# Mutating a nanobody against a cyclic nucleotide-binding domain-containing protein

The target is a cyclic nucleotide-binding domain-containing protein from bacterial candidate phyla, and the sequence used here may be just one domain of it.

Target sequence: MEIWFHLANVLYVVSYLVTDILWLRALAVLGGLSSLTWTLTTPTPSLTFIGWTLVYNTINVVQIARLWQERRPVRLAPEAQTLYAAAFRTLTPREFQRLLAVGRWQEAPAKEVLIEQGANPGRMLVLASGRAAVKVHGREVATLQLGQFAGEMSFFTGARTTASIEVVEPARFVSWATNDLDRFLGRHPELRAALQLVLGRDLAAKLGSDRERT

Starting nanobody: QVQLQESGGGLVQAGESLRLSCAASGGTDSIRVMGWFRQAPGKEREFVASIFWRTGSTYAMDFVKGRFTISRDNSKNTLYLQMNSLKPEDTAVYYCAASEFLIRGRDESKYDYWGQGTQVTVSS

Modelled complex:
Amino acid sequence: MEIWFHLANVLYVVSYLVTDILWLRALAVLGGLSSLTWTLTTPTPSLTFIGWTLVYNTINVVQIARLWQERRPVRLAPEAQTLYAAAFRTLTPREFQRLLAVGRWQEAPAKEVLIEQGANPGRMLVLASGRAAVKVHGREVATLQLGQFAGEMSFFTGARTTASIEVVEPARFVSWATNDLDRFLGRHPELRAALQLVLGRDLAAKLGSDRERT
Amino acid sequence: QVQLQESGGGLVQAGESLRLSCAASGGTDSIRVMGWFRQAPGKEREFVASIFWRTGSTYAMDFVKGRFTISRDNSKNTLYLQMNSLKPEDTAVYYCAASEFLIRGRDESKYDYWGQGTQVTVSS
């Protein structure tokens, strides 16, 4: 009889310790069910207690359904899925889909210059297919391919570009205007840290490659 | 602001040729793609051809391949459409369009700048 009361309180305490809001609400629902079980085993169940417990559990169930739907798998177009797997795994597929909606898909033939050395491009881009050469003073010093960024330093720092980017194999890519991306991240601060990690890892990988080549 | 001015339209007989020109002005350094669209009376605007401005790479609809040639002169900031073997069904208002983005240009919503259009009429 009292075991259900103690179980309910333990579940509520544990729910206060978890950081994931979905698990918090799930544990609270289990605690509420345990509380209802306790009440139904007493000789004189309180209708007030039953009523409020049902209200709390209903709210939590609705919020669980909403959160679970947010976490349901999102079908990405095949090209977007490939890009997600290559560079954006720190985001959920739904978060990535929202990020893509702010950007613009583009494609370029071979020899097209995507970024000029010494410019402020006002945007950044990531390759989704094809290949591009990184050139400094006309000399190819590196290659960009699937999942690698260009213009990310200008986005981070506002600094002018140090290299030009020229398409070698016909490419598709996504670009974001700096202003549009900043406005988007202002409305979605939870994505700002995740995207900064994506861009920071890309930068760190590029700096590691440069050291290996010297 | 980029401005586009079409010219070269008019009345021609079936089987004749016509060359359309589109002069671009006002901040043209930002242009990446230019293209031609046409709108026949009572029909939706349709894509004809486009060119990647710097490389000269072209993309055209099948119904105009072999008859129409898109080209450009970067020194004059001018887009051309050479229309050969014209048919009465080619009668339309022809529009020049430009984009600051690298697009393969069938989707008119992706073009940022539009000209006023030039009438081409092909009589039988």

The site on the target combines strand residues R104, Q106, E107, A108, R123 and F173 with a loop made of P109, A110, K111, E112, V113 and L114. The nanobody meets it mainly through CDR2 (positions 52, 54, 55 and 57) and CDR3 (positions 101 to 104). Numbering is sequential along each chain and follows no antibody scheme.

All structures and effects on binding described here come from computation, with nothing measured. Each mutant is built on the running best, initially the starting nanobody, and compared with it. Mutations are always in the binder.

Mutant 1. The mutations are L to F at position 102 and I to T at position 103. L102 rests against target E112 and F173 while its backbone hydrogen-bonds to target Q106 and the backbone of E107; I103 only grazes E107. The pair is predicted to improve binding and becomes the running best. F102 keeps the leucine's contacts and adds target A108 and L114, whereas T103 stays marginal. Elsewhere, binder F52 gains packing against target A108 and E112, and binder T55 gains a hydrogen bond to E112. The larger ring probably fills a nonpolar patch more fully, though neither mutation is tested alone.

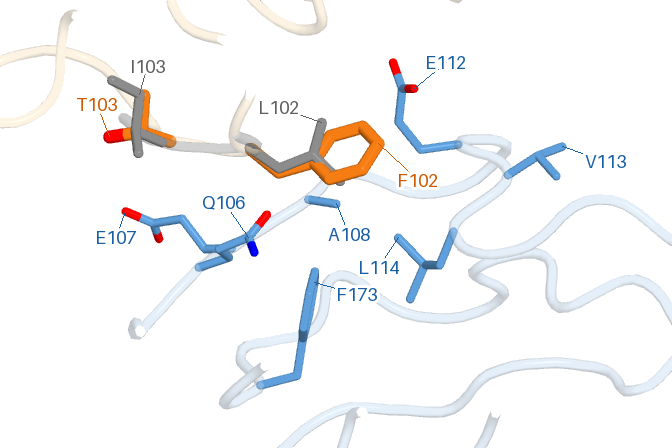
L to F at position 102 and I to T at position 103, with old side chains gray, new ones orange and target residues, including E107, A108, L114 and F173, blue. Dashes in these pictures mark polar contacts in a single prediction; a bond that most other predictions lack is treated as absent in the text.

Mutant 2. F to M at position 52 comes with F to S at position 102. F52 lies against target A108, P109 and E112, and F102 covers target A108, E112, L114 and F173. Binding is predicted to be severely impaired, and the nanobody cannot be placed reliably. A flexible methionine and a small, polar serine are plausibly poor substitutes for broad, rigid rings.

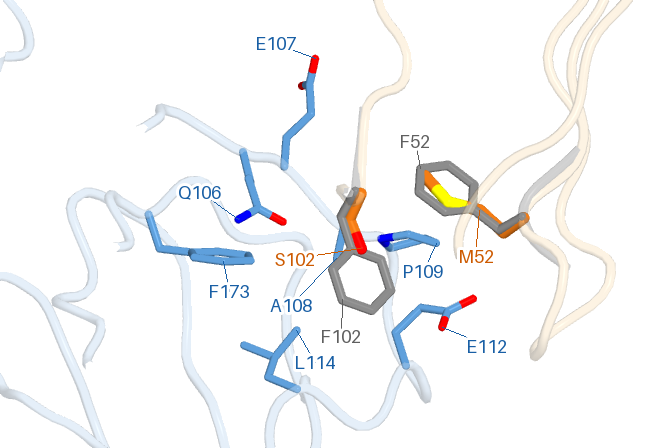
F to S at position 102 and F to M at position 52, overlaid on the earlier pose beside target A108, P109, L114 and F173.

Mutant 3. Both mutations fall in CDR2: F to I at position 52 and T to Q at position 55. F52 contacts target A108, P109 and E112, while T55 nestles against target K111 and E112 and hydrogen-bonds to the latter. The prediction is greatly impaired binding, with no trustworthy pose to inspect. Branched isoleucine may fit poorly where a flat ring lies, and glutamine may overshoot the threonine's hydrogen-bond partner.

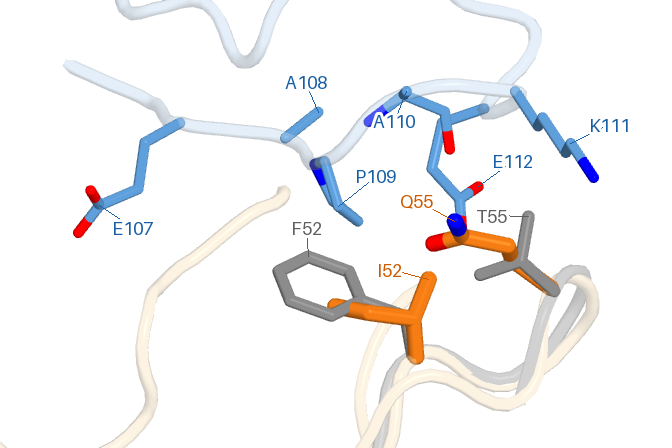
T to Q at position 55 and F to I at position 52, superimposed on the earlier pose near target P109, K111 and E112.

Mutant 4. This mutant carries T to H at position 55 and F to L at position 101. T55 sits against target K111 and E112, and F101 lies along target R104 and Q106. Together they are predicted to impair binding sharply, and the new contacts are uncertain. Histidine could crowd the target loop, or leucine could lack the flat face that suits long arginine and glutamine side chains.

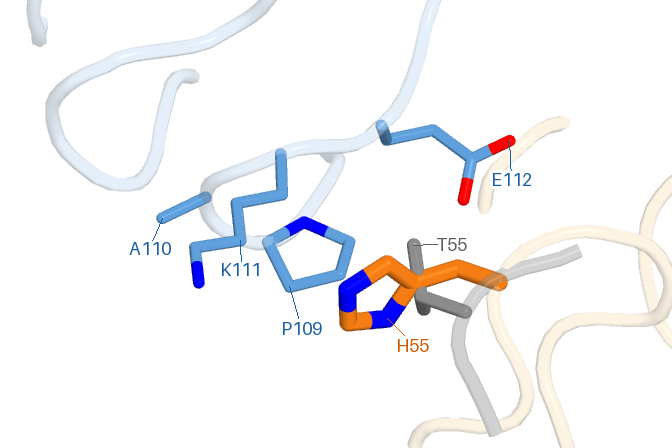
T to H at position 55, beside target P109, A110, K111 and E112.

Mutant 5. F to W at position 52 is paired with F to I at position 101. The first ring touches target A108, P109 and E112, the second target R104 and Q106. Predicted binding is impaired. W52 still meets P109 and now packs against target E107 and hydrogen-bonds to its backbone, but it loses A108 and E112. I101 keeps the same partners as F101. The shifted ring, the smaller surface at 101, or both may be responsible.

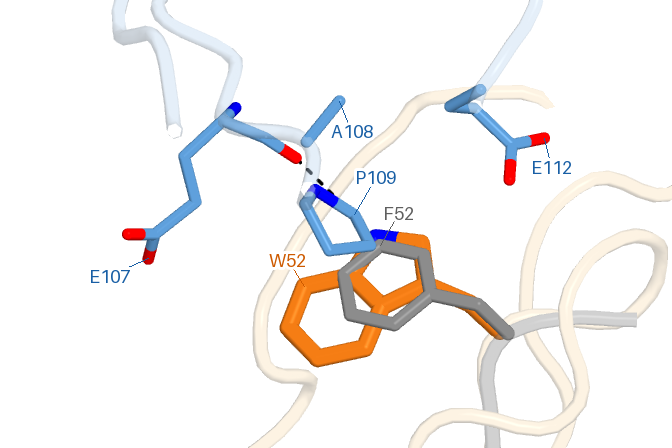
F to W at position 52, with target E107, A108, P109 and E112.

Mutant 6. The mutations are S to T at position 57 and R to E at position 106. S57 touches target P109, and binder R106, in CDR3, has no lasting contact with the target. This combination is predicted to improve binding, and both mutations enter the running best. T57 still rests on P109, and E106 finds no steady partner. The contacts do not explain the gain, though an extra methyl group near the proline or the shift in charge might contribute.

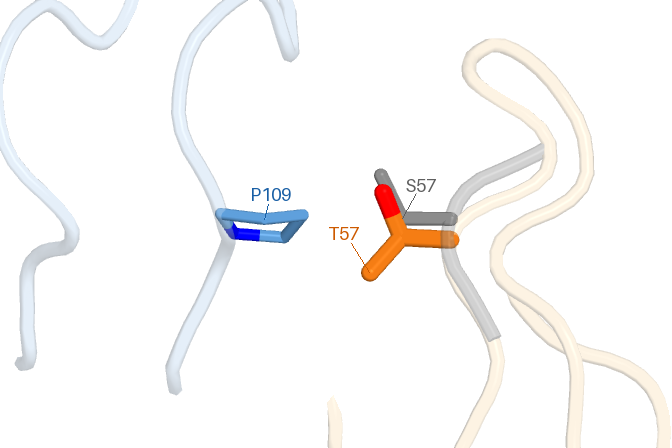
S to T at position 57, next to target P109.

Mutant 7. F to M at position 52 now accompanies K to F at position 110, in CDR3. F52 covers target A108, P109 and E112, and binder K110 hydrogen-bonds to the backbone of target W105. The modelled effect is a large impairment of binding, without a dependable pose. Phenylalanine's side chain cannot donate the lysine's hydrogen bond, so that loss may compound the removal of the ring at 52.

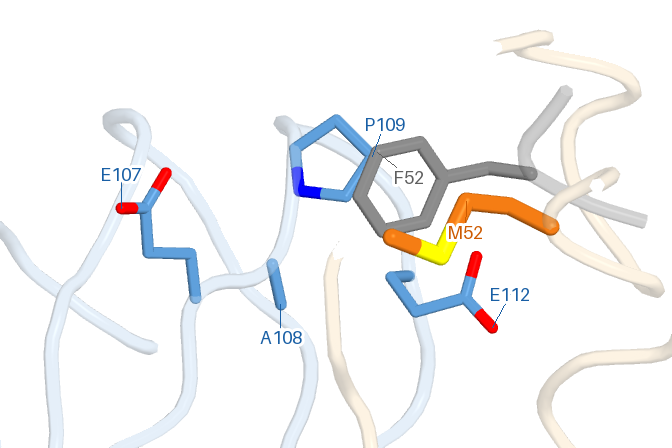
F to M at position 52, among target E107, A108, P109 and E112.

Mutant 8. Here R to P at position 54 joins F to L at position 101. R54 leans on target V113 and forms a salt bridge with target E116, while F101 contacts target R104 and Q106. Binding is expected to be heavily impaired, and no clear arrangement emerges. Proline removes the charge and restricts the backbone, which could distort CDR2. The leucine, shared with mutant 4, is also a suspect.

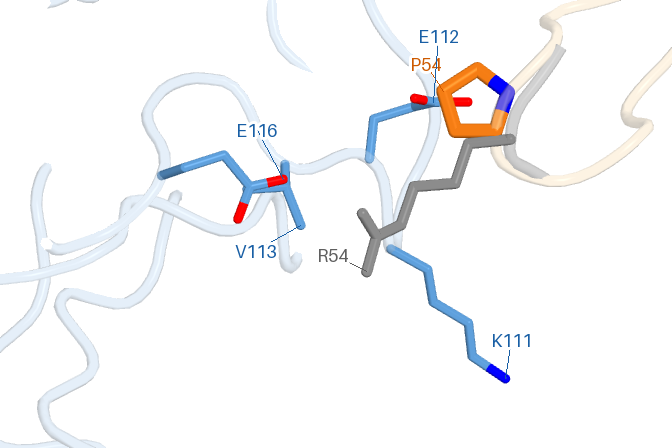
R to P at position 54, overlaid on the earlier pose near target V113 and E116.

Mutant 9. The mutations are F to H at position 52 and F to H at position 102. Between them, these phenylalanines cover target A108, P109, E112, L114 and F173. The double mutation is predicted to impair binding severely and leaves the placement unresolved. Histidine is aromatic but smaller and more polar, suggesting that a ring alone is insufficient at one or both positions.

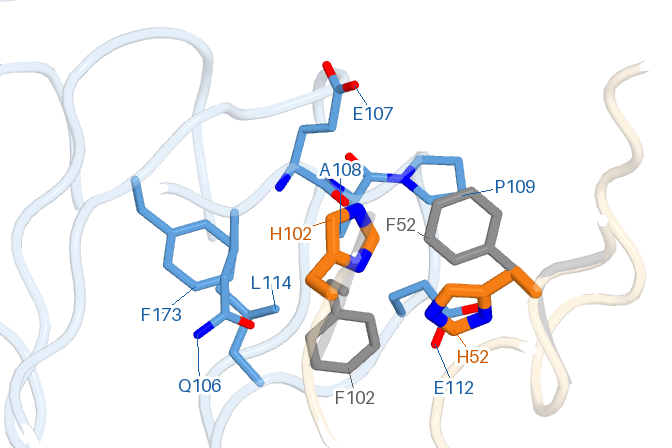
F to H at positions 102 and 52, placed on the earlier pose with target A108, P109, L114 and F173.

Mutant 10. F to Y at position 101 and F to Y at position 102 each add a hydroxyl. F101 lies on target R104 and Q106, and F102 on target A108, E112, L114 and F173. The pair is predicted to impair binding. Both tyrosines preserve the earlier contacts, and Y102 adds a hydrogen bond to the backbone of target V113. Taking a hydroxyl out of water has a cost, which this bond may not repay.

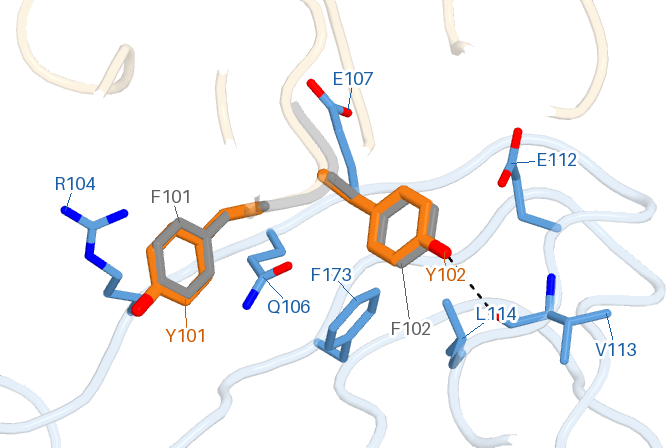
F to Y at positions 102 and 101, with target R104, Q106, V113 and F173.

Mutant 11. F to W at position 101 is combined with F to Y at position 102. The old rings again contact target R104 and Q106 and the patch around target L114 and F173. This time the predicted impairment of binding is large. W101 keeps its partners, and Y102 behaves as in mutant 10, with added packing against Q106. Since these two mutants differ only at 101, tryptophan appears less suitable there than tyrosine, perhaps because of its bulk.

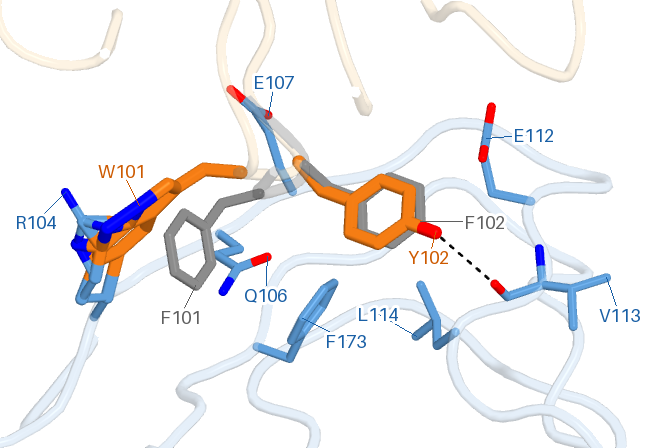
F to Y at position 102 and F to W at position 101, with target R104, Q106, V113 and F173.

Mutant 12. The single mutation is R to H at position 104. Binder R104 lies against target E107 and forms a salt bridge with it. Modelled binding is impaired. H104 still touches E107 and hydrogen-bonds to it through its own backbone, but the salt bridge is gone. A long, positive side chain likely suits this glutamate better than a shorter, mostly neutral one.

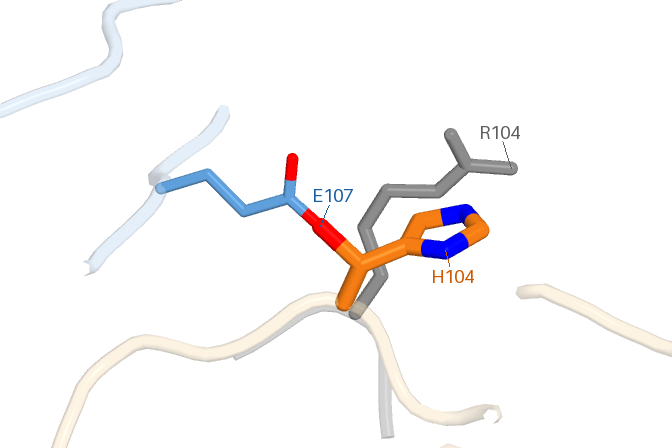
R to H at position 104, facing target E107.

Mutant 13. R to M at position 54 and T to R at position 55 move an arginine one step along CDR2. R54 contacts target V113 and E116, and T55 contacts target K111 and E112. The exchange is predicted to impair binding. M54 loses the arginine's partners and merely brushes E112. R55 hydrogen-bonds to the K111 backbone and rests on E112, now bonding to it through the binder backbone. These contacts apparently fail to replace the lost salt bridge, packing and threonine hydrogen bond.

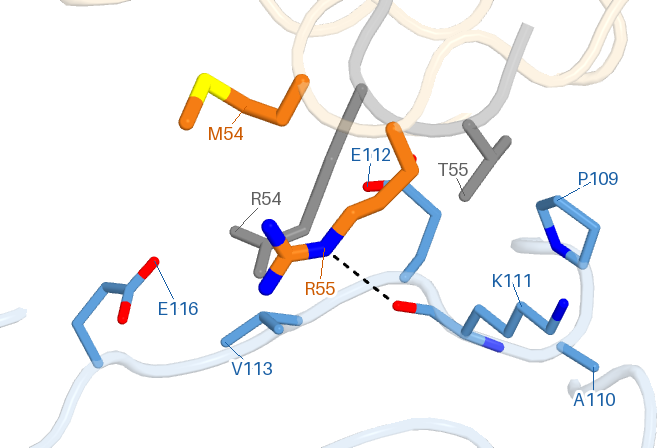
T to R at position 55 and R to M at position 54, with target K111, E112, V113 and E116.

Mutant 14. The mutation is D to H at position 112, in CDR3, where the aspartate forms a salt bridge with target R104. Predicted binding is essentially unchanged, and the running best keeps D112. H112 makes no persistent target contact. The bridge therefore seems to contribute little, as is common for charge pairs exposed to water.

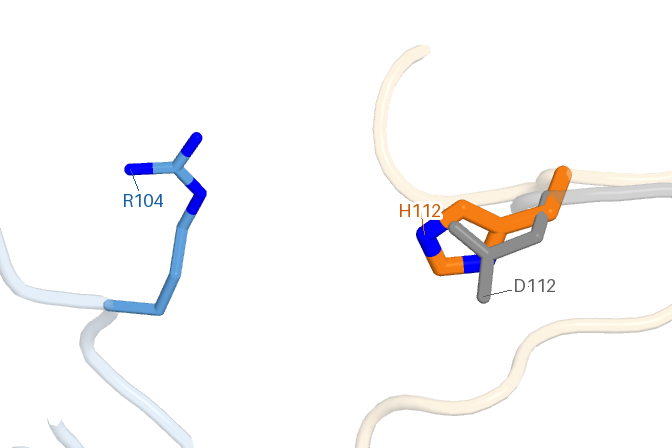
D to H at position 112, near target R104.

Mutant 15. F to I at position 102 comes with D to W at position 112. F102 covers the patch around target L114 and F173, and binder D112 pairs with target R104. Binding is predicted to be greatly impaired, and the complex is too uncertain to assign contacts. Because mutant 14 tolerates losing the aspartate, the missing ring is the likelier cause, although a bulky tryptophan could bring its own penalty.

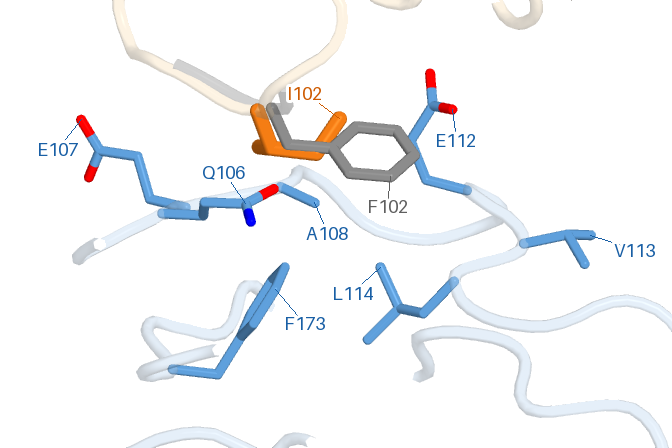
F to I at position 102, superimposed on the earlier pose beside target A108, E112, L114 and F173.

Mutant 16. The mutations are F to L at position 52 and T to Y at position 55. F52 meets target A108, P109 and E112, while T55 touches target K111 and hydrogen-bonds to E112. The computation points to severely impaired binding and yields no reliable pose. As in mutant 3, the ring at 52 is removed while 55 grows, and either could spoil the fit around the target loop.

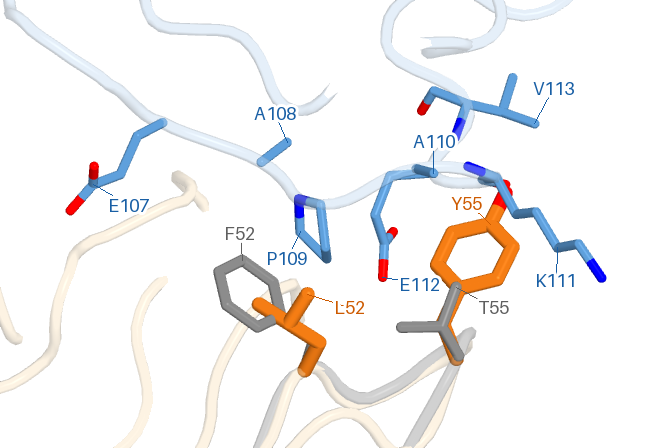
T to Y at position 55 and F to L at position 52, set on the earlier pose with target P109, K111 and E112.

Mutant 17. F to Y at position 102 is made alone, replacing the ring that contacts target A108, E112, L114 and F173. It is predicted to impair binding. Y102 retains that packing and the backbone bonds, and again hydrogen-bonds to the backbone of target V113. This isolates the hydroxyl as unfavorable, probably because burying it costs more than the bond returns. It could also account for the result of mutant 10.

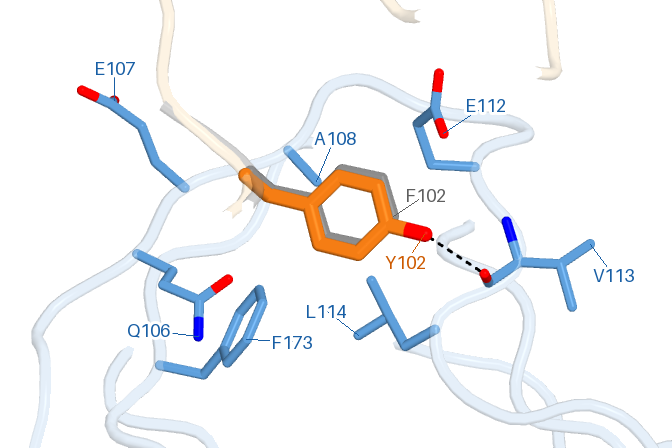
F to Y at position 102, with target A108, E112, V113, L114 and F173.

Mutant 18. The mutation is T to H at position 103, where threonine makes only glancing contact with target E107. Binding is predicted to improve, and this mutant becomes the running best. H103 also just skims E107, so direct contacts offer no explanation. An effect on the shape of CDR3 is one possibility.

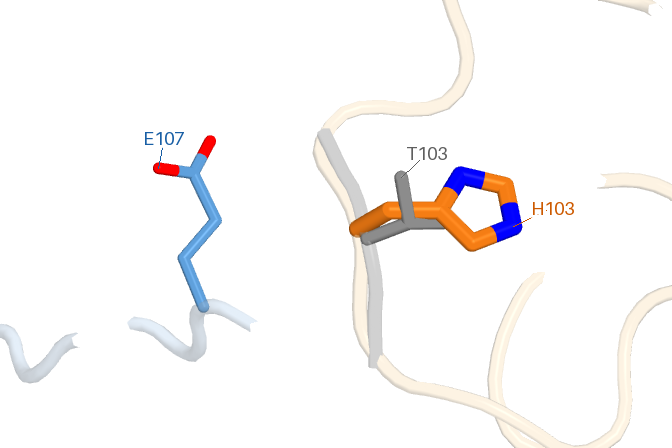
T to H at position 103, beside target E107.

The best design overall is mutant 18, which differs from the start by T57, F102, H103 and E106. It is predicted to bind far better than the starting nanobody, with moderate confidence in the modelled interface.

Final nanobody: QVQLQESGGGLVQAGESLRLSCAASGGTDSIRVMGWFRQAPGKEREFVASIFWRTGTTYAMDFVKGRFTISRDNSKNTLYLQMNSLKPEDTAVYYCAASEFFHRGEDESKYDYWGQGTQVTVSS

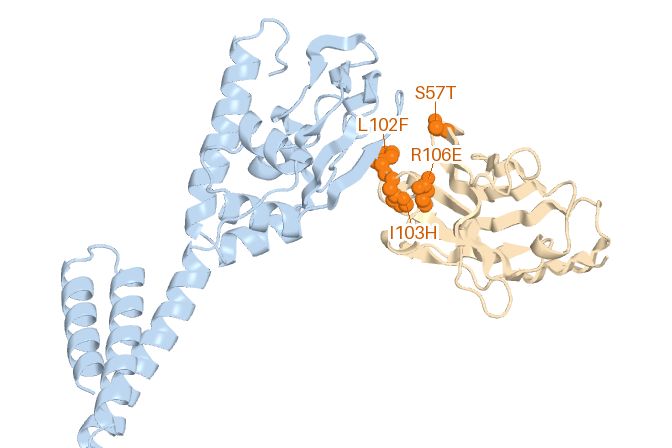
The whole final complex, with the target pale blue, the binder pale orange and the side chains that differ from the start as orange spheres.

For this target, the predictions favor an interface built around binder F52, F101 and F102. The evidence is clearest at 102, where the backbone bonds to target Q106 and E107 and a plain nonpolar ring covers target A108, E112, L114 and F173. F52 lies over target A108, P109 and E112, and F101 along target R104 and Q106. Every mutant replacing either fares worse, although each carries a second mutation.

Around these rings, the predictions favor small threonines at binder positions 55 and 57, against target E112 and P109, and arginines at 54 and 104, against target V113 and E107. Those arginines keep their packing but not their salt bridges in the final model, so charge may be only part of their value. Histidine is favored at 103 for unclear reasons, and E106 is supported only together with T57. The predictions argue against swapping the phenylalanines for smaller, more polar or bulkier residues, against enlarging position 55, and against assuming that an extra hydrogen bond makes a better fit.